The binder covers a broad surface of the endoribonuclease YbeY from the Patescibacteria group: a sheet bearing glutamates and hydrophobic side chains, an exposed strand edge, and the helices beside them.

Target sequence: MAKSVNKKNFEILNKTKTNSSIDELVFADVKSAVLGNDYELSLVIVGKNEIRRLNKSYRNVDEATDILSFTVSGKEGEIFLCPEIALKEAPRFGRNYDNFMKFLFIHGLTHLKGFEHSSKMESEEKKTRKKFRV

Starting binder, a 71-residue minibinder: MIKEIELTPLELAFVKRHVRRYFRRNPGSSPPKAILKVRRSEEGDGTYFLVLVRNEDGEIVILRFRLKPYR

This is the structural model for those sequences.
């Protein structure tokens, strides 16, 4: 099984057969900057079939997607990230795969911080992306 | 709305992580020993998991987690 990162309330778990090719130390730094060290977060790398099932089950959308984020009562969350879908979508955003995975992660973290889609959320995301050169 | 659905292994692992986190934040409680039952329900403000946990003292602790999804 792929090694998980468990650094002060942040776990990265890979449930696929392939390497996600993410820089886990950078992801940990971004999580700490956005949510703080005390927020308990799991980032779970999944395949398209798994994320499609989650999307249908919790959002009633029967499609695979690049990311799903869940707030879980209080100061906890889960982010599910699908590299296969992210790779296909990255060109639409003018981003390479590595950059787009960070873009998606920042987007998910911003939701978990309490933002819904709005100009204010977009501003918060841009601030974080600028800080981390994403 | 209450739905009886079968949890996938991914969903069960998700529940287990949050049970573990609850007991870590509440160190005065005896550690969890077993998850006896997990139920999912849809209520007006979101999806909830109801989790029955037996602790090491043999007591049953009932936990309720609210999930709100975002894309």
């Amino acid at each position: 099984m792929a090694k998980s990162v468990n650094k002060k309330n942040f776990e990265i778990l890979n449930k696929t057969k392939t390497n996600s090719s993410i820089d886990e130390l950078v992801f940990a730094d971004v999580k700490s900057a956005v949510l703080g060290n005390d927020y308990e977060l799991s980032l779970v790398i999944v395949g398209k079939n798994e994320i499609r099932r989650l999307n249908k089950s919790y959002r009633n959308v029967d499609e695979a997607t690049d990311i799903l984020s869940f707030t879980v009562s209080g100061k906890e969350g889960e982010i599910f990230l699908c590299p296969e879908i992210a790779l296909k979508e990255a060109p639409r955003f003018g981003r390479n795969y590595d950059n787009f995975m960070k873009f998606l992660f920042i987007h998910g973290l911003t939701h978990l911080k309490g933002f819904e889609h709005s100009s204010k959320m977009e501003s918060e995301e841009k601030k974080t992306r600028k800080k981390f050169r994403v | 709305m209450i739905k009886e659905i079968e949890l996938t292994p991914l969903e069960l692992a998700f529940v287990k992580r949050h049970v573990r986190r609850y007991f870590r934040r509440n160190p005065g409680s005896s550690p969890p020993k077993a998850i006896l039952k997990v139920r999912r329900s849809e209520e007006g403000d979101g999806t909830y998991f109801l989790v029955l946990v037996r602790n090491e003292d043999g007591e049953i602790v009932i936990l309720r987690f609210r999930l709100k999804p975002y894309r």

The binder's first helix lies across the target's sheet, from E40 to F80, while its third strand pairs with target S69, T71 and S73. All structures and changes in binding here are computed, not measured. Each step makes substitutions in the parent, the best design so far.

What does R64→Q/K68→N/Y70→N do in the binder's third strand? It is computed to be unfavorable. Both asparagines keep the backbone hydrogen bonds to target T71 and S69, and N70 still meets target H111. At these positions only a faint touch between binder R64 and target S73 disappears, so the contacts leave the decline largely unexplained.

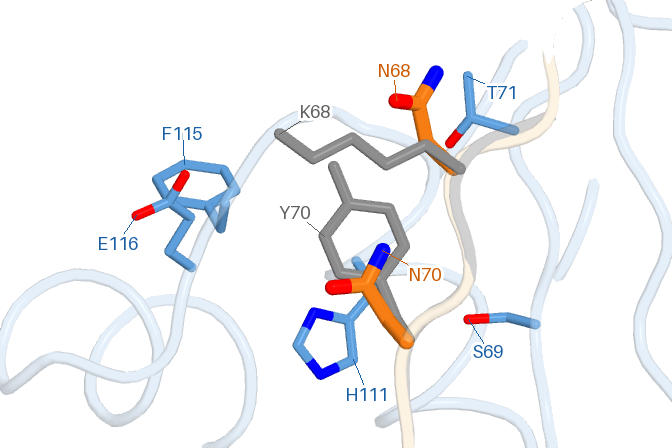
Y70→N and K68→N near target S69, T71 and H111, with old side chains gray, new ones orange and target residues blue. In every panel, a dashed line is a polar contact in that particular model; a bond that most other predictions lack is treated as absent in the text.

How does P69→W/Y70→H fare in the same strand? Predicted binding is about unchanged, and the parent stays. The tryptophan covers target Y58, R59 and F70, as proline did, and hydrogen-bonds to Y58's backbone. The histidine adds a hydrogen bond to target T71. Extra contacts need not bring a net gain.

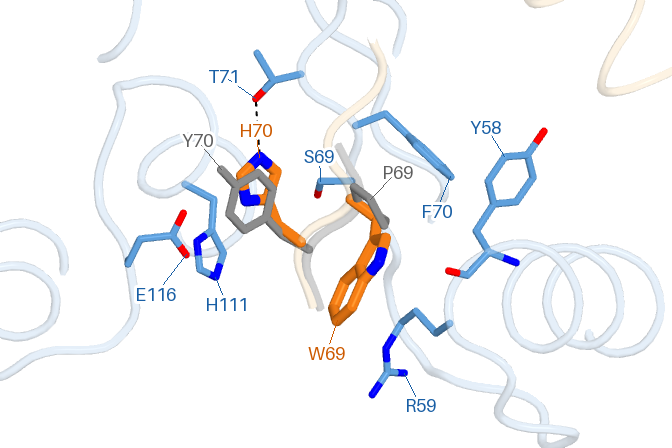
Y70→H and P69→W with target Y58, R59, F70 and T71.

What about I5→V/S30→K/Y70→L/R71→V, in the loops and third strand? The prediction is level with the parent. Binder positions 5 and 30 make no steady target contact, and L70 nestles against target H111 and L112. V71 gives up the terminal arginine's salt bridge to target D66 and its hydrogen bonds, suggesting that these are dispensable or offset by the other changes.

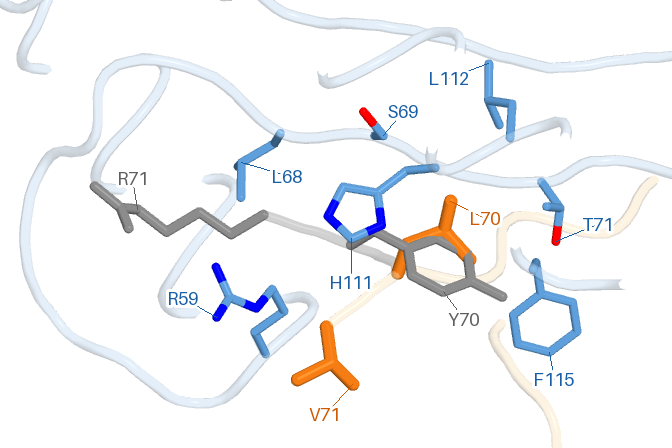
Y70→L and R71→V near target R59, H111 and L112.

And P31→R/Y70→A/R71→V? This comes out behind in the prediction. Binder loop position 31 stays clear of the target, A70 retains the strand pairing, and V71 again drops the salt bridge. Since V71 also appeared in a neutral step, the small alanine or the lost proline may matter more. Binder H18 also loses its hydrogen bond to target E76.

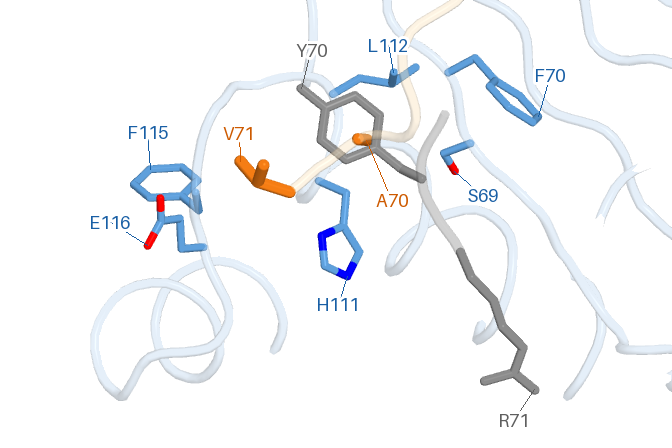
R71→V and Y70→A near target S69 and H111, with the old binder laid onto the new pose.

How does T8→V/L67→P compare? The score finds little difference, so the parent remains. In the loop before the helix, binder position 8 loses only a glancing contact with target R53. Proline in the third strand still rests against target F70, apparently supplying enough nonpolar surface there.

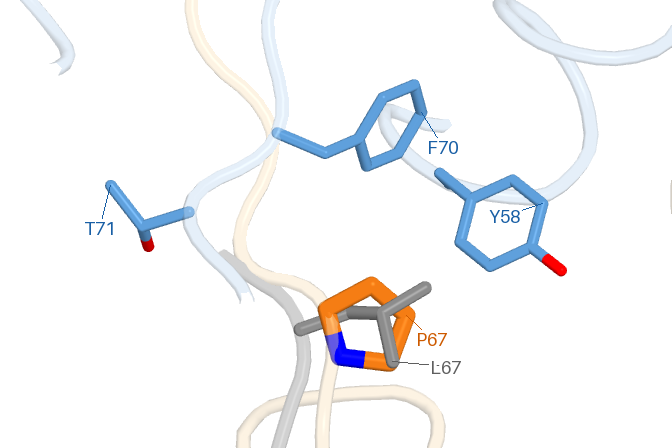
L67→P beside target Y58, F70 and T71.

What follows from I5→N/E11→V/R24→Q/R71→D? Predicted binding again holds about steady. The binder's helix loses the hydrogen bond from position 11 to target Y58 and the salt bridge from position 24 to target E40. At the terminus, D71 forms a salt bridge with target R59, which may compensate.

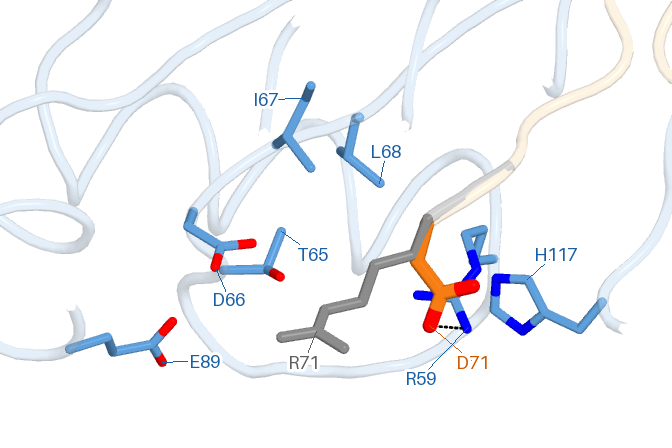
R71→D near target R59, T65 and D66.

What is the effect of F14→L/P69→L, in the helix and third strand? It is predicted to improve binding and becomes the parent. Binder L14 keeps contact with target E78 and F80 but leaves V72, which binder L67 now reaches. L69 retains proline's partners and adds target L68. The leucines plausibly fit these nonpolar patches better, though neither is tested alone.

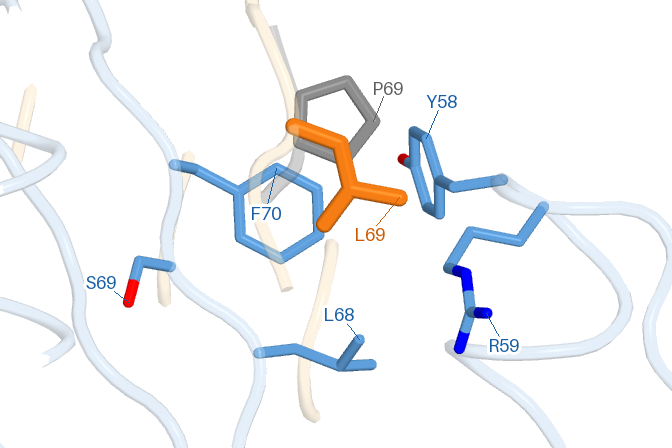
P69→L among target Y58, R59, L68 and F70.

Where does E11→D/R17→H/K68→M land? It is far inferior by the score, and no reliable complex is predicted. In the parent, the helix's E11 hydrogen-bonds to target Y58, while R17 engages target S42 and E78. K68 in the strand forms a salt bridge with target E116. Removing two positive charges that face glutamates is a plausible cause.

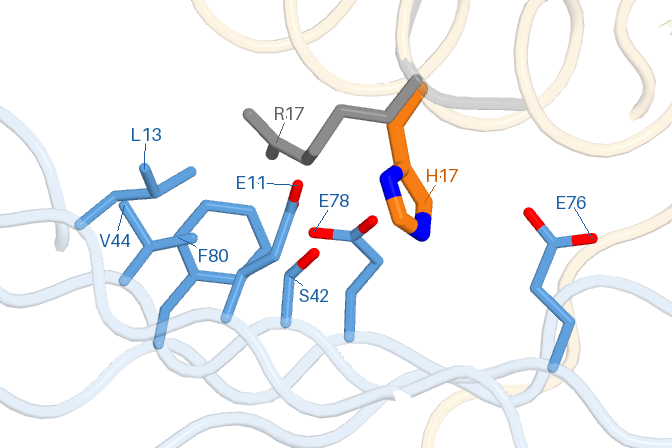
R17→H near target L13, S42 and E78, with the variant laid onto the earlier design's pose.

What happens with L10→V/L14→F/F49→R/K68→R? The combination is computed to be strongly unfavorable, and its placement on the target is uncertain. The parent's L10 sits among target V46, E50, L54 and F80, which a shorter valine may fail to span. R49 puts a charge in the second strand near target Y58. Phenylalanine at 14 was accommodated in the starting binder and R68 conserves charge, making those less obvious suspects.

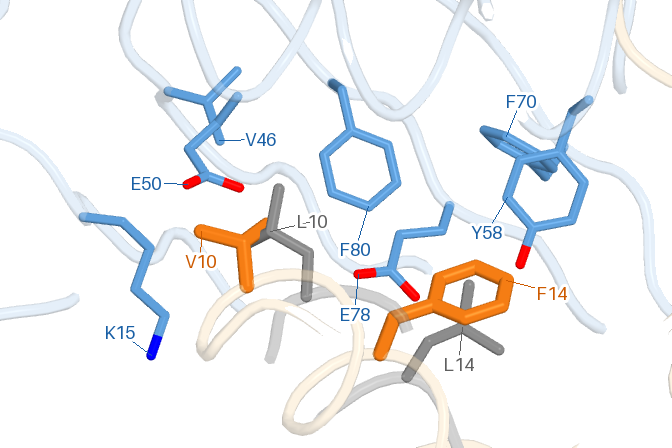
L10→V and L14→F near target V46, E50, E78 and F80.

How about L10→F/R24→K/L67→R/L69→A? It falls far behind in the prediction. In the binder's helix, F10 loses target L54, while K24 preserves the salt bridge to target E40. In the strand, R67 gains a salt bridge to target E78 but leaves V72, and A69 no longer reaches target Y58 or L68. The new polar contacts apparently cannot repay the lost hydrophobic ones.

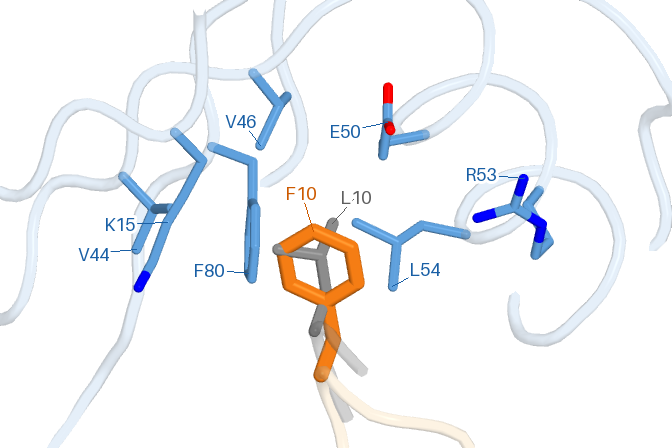
L10→F near target V46, E50, L54 and F80.

What does L10→I/A13→G/R71→T bring? It is superior by the score and is carried forward. Binder I10 trades target V46 for K15 while keeping E50, L54 and F80, and G13, also in the helix, makes no steady contact. T71 forfeits the salt bridge to target D66 but removes a positive charge close to target R59. That relief may contribute, although earlier steps that removed this arginine brought no net gain.

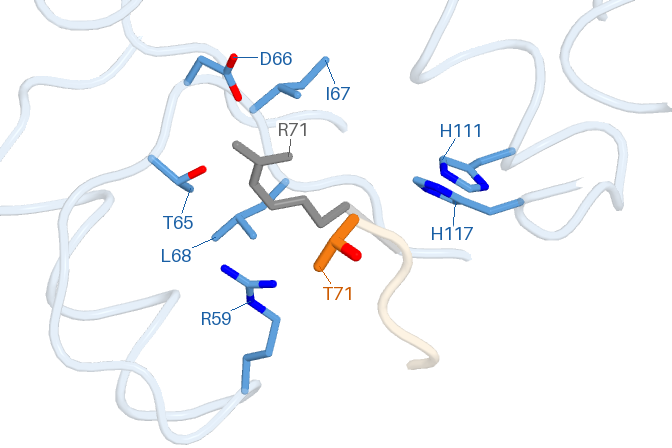
R71→T near target R59, T65 and D66.

How does the helix take E11→F/L14→I? The pair is predicted to impair binding. Binder F11 leans on target L54 instead of hydrogen-bonding to Y58, while I14 keeps leucine's partners. Binder R40 also loses its hydrogen bonds to target S57. Weaker anchoring on this target helix may be responsible, though the Y58 bond was lost in a neutral step with V11.

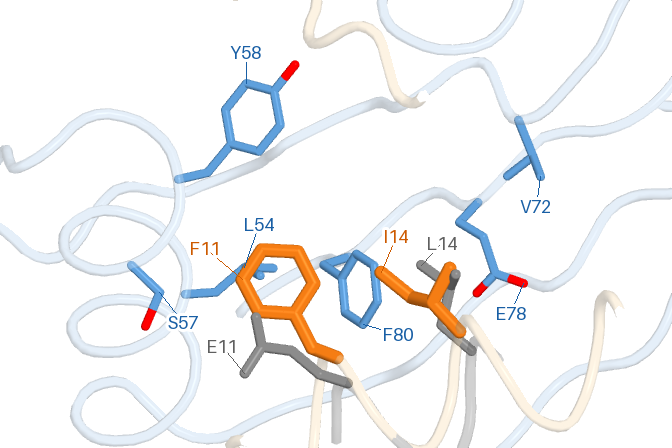
L14→I and E11→F near target L54, Y58, E78 and F80.

What comes of I2→F/A34→R/E42→R/L50→Q, in the opening loop and first two strands? It comes out ahead in the prediction and becomes the parent. Of the four, only R42 makes a steady target contact, taking over binder R40's hydrogen bond to the backbone of target S57. Binder F49 also settles against target Y58. These modest shifts do not clearly explain the gain.

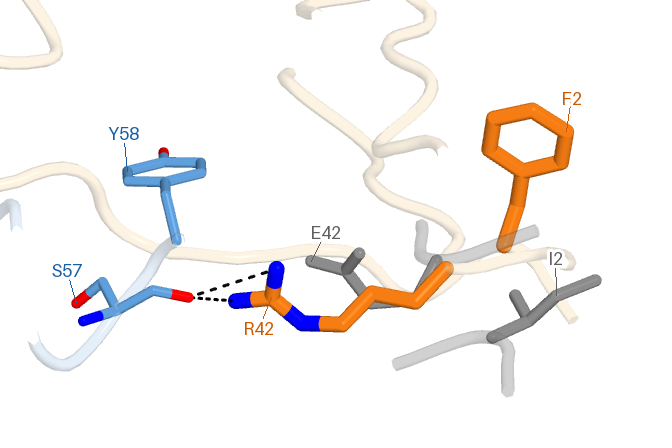
E42→R and I2→F, with target S57 and Y58.

What results from R17→W/R20→S/K68→L? It is predicted to impair binding severely, leaving no trustworthy arrangement of the two proteins. The parent's R17 and R20, in the helix, form salt bridges with target E78 and E11, and its K68 pairs with target E116. None of the replacements is charged, which probably suits this acidic surface poorly.

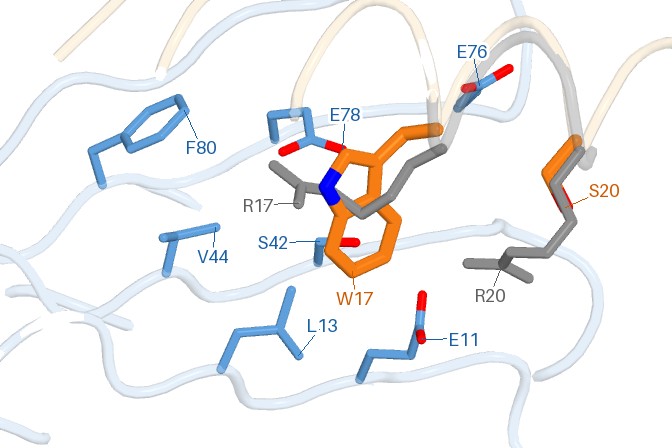
R17→W and R20→S near target E11, S42 and E78, with the variant laid onto the earlier design's pose.

How does R17→H/R21→N/Y70→K/T71→V measure up? By the score it is markedly inferior. Binder H17 and N21 still hydrogen-bond to the target's sheet, but the arginines' salt bridges are gone, including those from R21 to target E11, E40, E76 and E78. K70 keeps the strand pairing and V71 still touches target R59. Neutral hydrogen bonds seem a poor replacement for charge here.

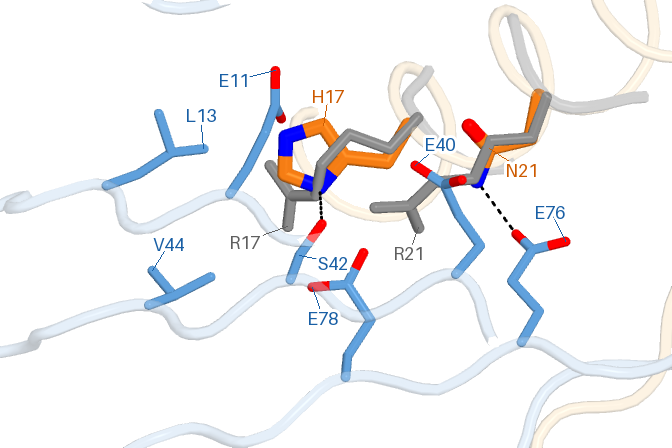
R17→H and R21→N facing target E11, E40, E76 and E78.

What does E11→Y/R21→E/R24→E/R25→K do to the helix? It is computed to be highly unfavorable, with no dependable binding geometry. Glutamates replace binder R21, which paired with four target glutamates, and R24, which paired with target E40, so repulsion is a likely cause. Y11 also replaces a hydrogen-bonding partner of target Y58, whereas K25 conserves a peripheral charge.

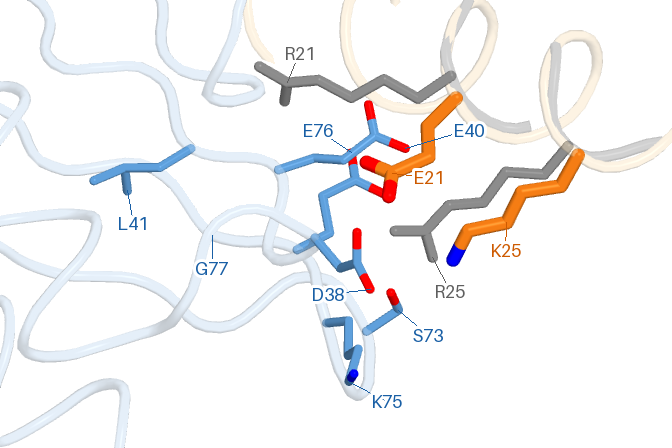
R21→E and R25→K near target E40 and E76, with the variant laid onto the earlier design's pose.

The best design combines F14→L/P69→L, L10→I/A13→G/R71→T and I2→F/A34→R/E42→R/L50→Q. It comes out far ahead of the start in the prediction, with a confidently modelled interface.

Final sequence: MFKEIELTPIELGLVKRHVRRYFRRNPGSSPPKRILKVRRSREGDGTYFQVLVRNEDGEIVILRFRLKLYT

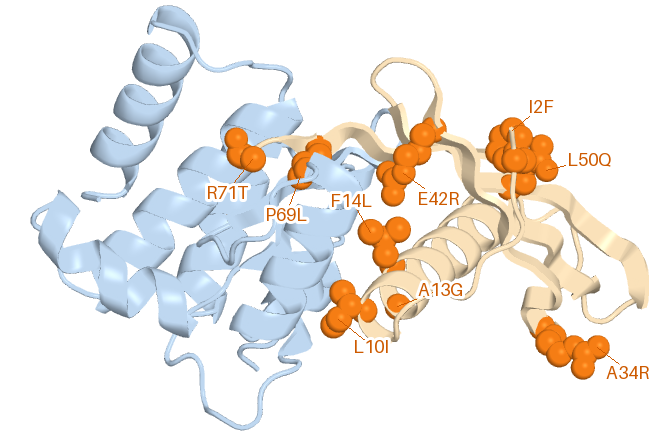
The final complex, with the target pale blue, the binder pale orange and side chains that differ from the start as orange spheres.

Although no substitution is tested alone, the predictions favor a positively charged helix face against target E11, E40, E76 and E78. Binder R17 and R21 appear central, supported by R20 and R24 and by K68 opposite target E116. Every step replacing R17, R21 or K68 falls behind.

They also favor medium-sized aliphatic side chains: binder I10 and L14 around target F80, and L67 and L69 against target Y58 and F70. Binder E11, T47 and F49 surround target Y58, while positions 68 and 70 maintain the backbone pairing. Position 70 tolerates tyrosine, histidine or leucine, and a small neutral threonine suits 71, beside target R59.

The predictions argue against neutral or acidic residues at binder 17 and 21 and, more tentatively, against valine or phenylalanine at 10, aromatics at 11, and charge at 67 combined with a small side chain at 69.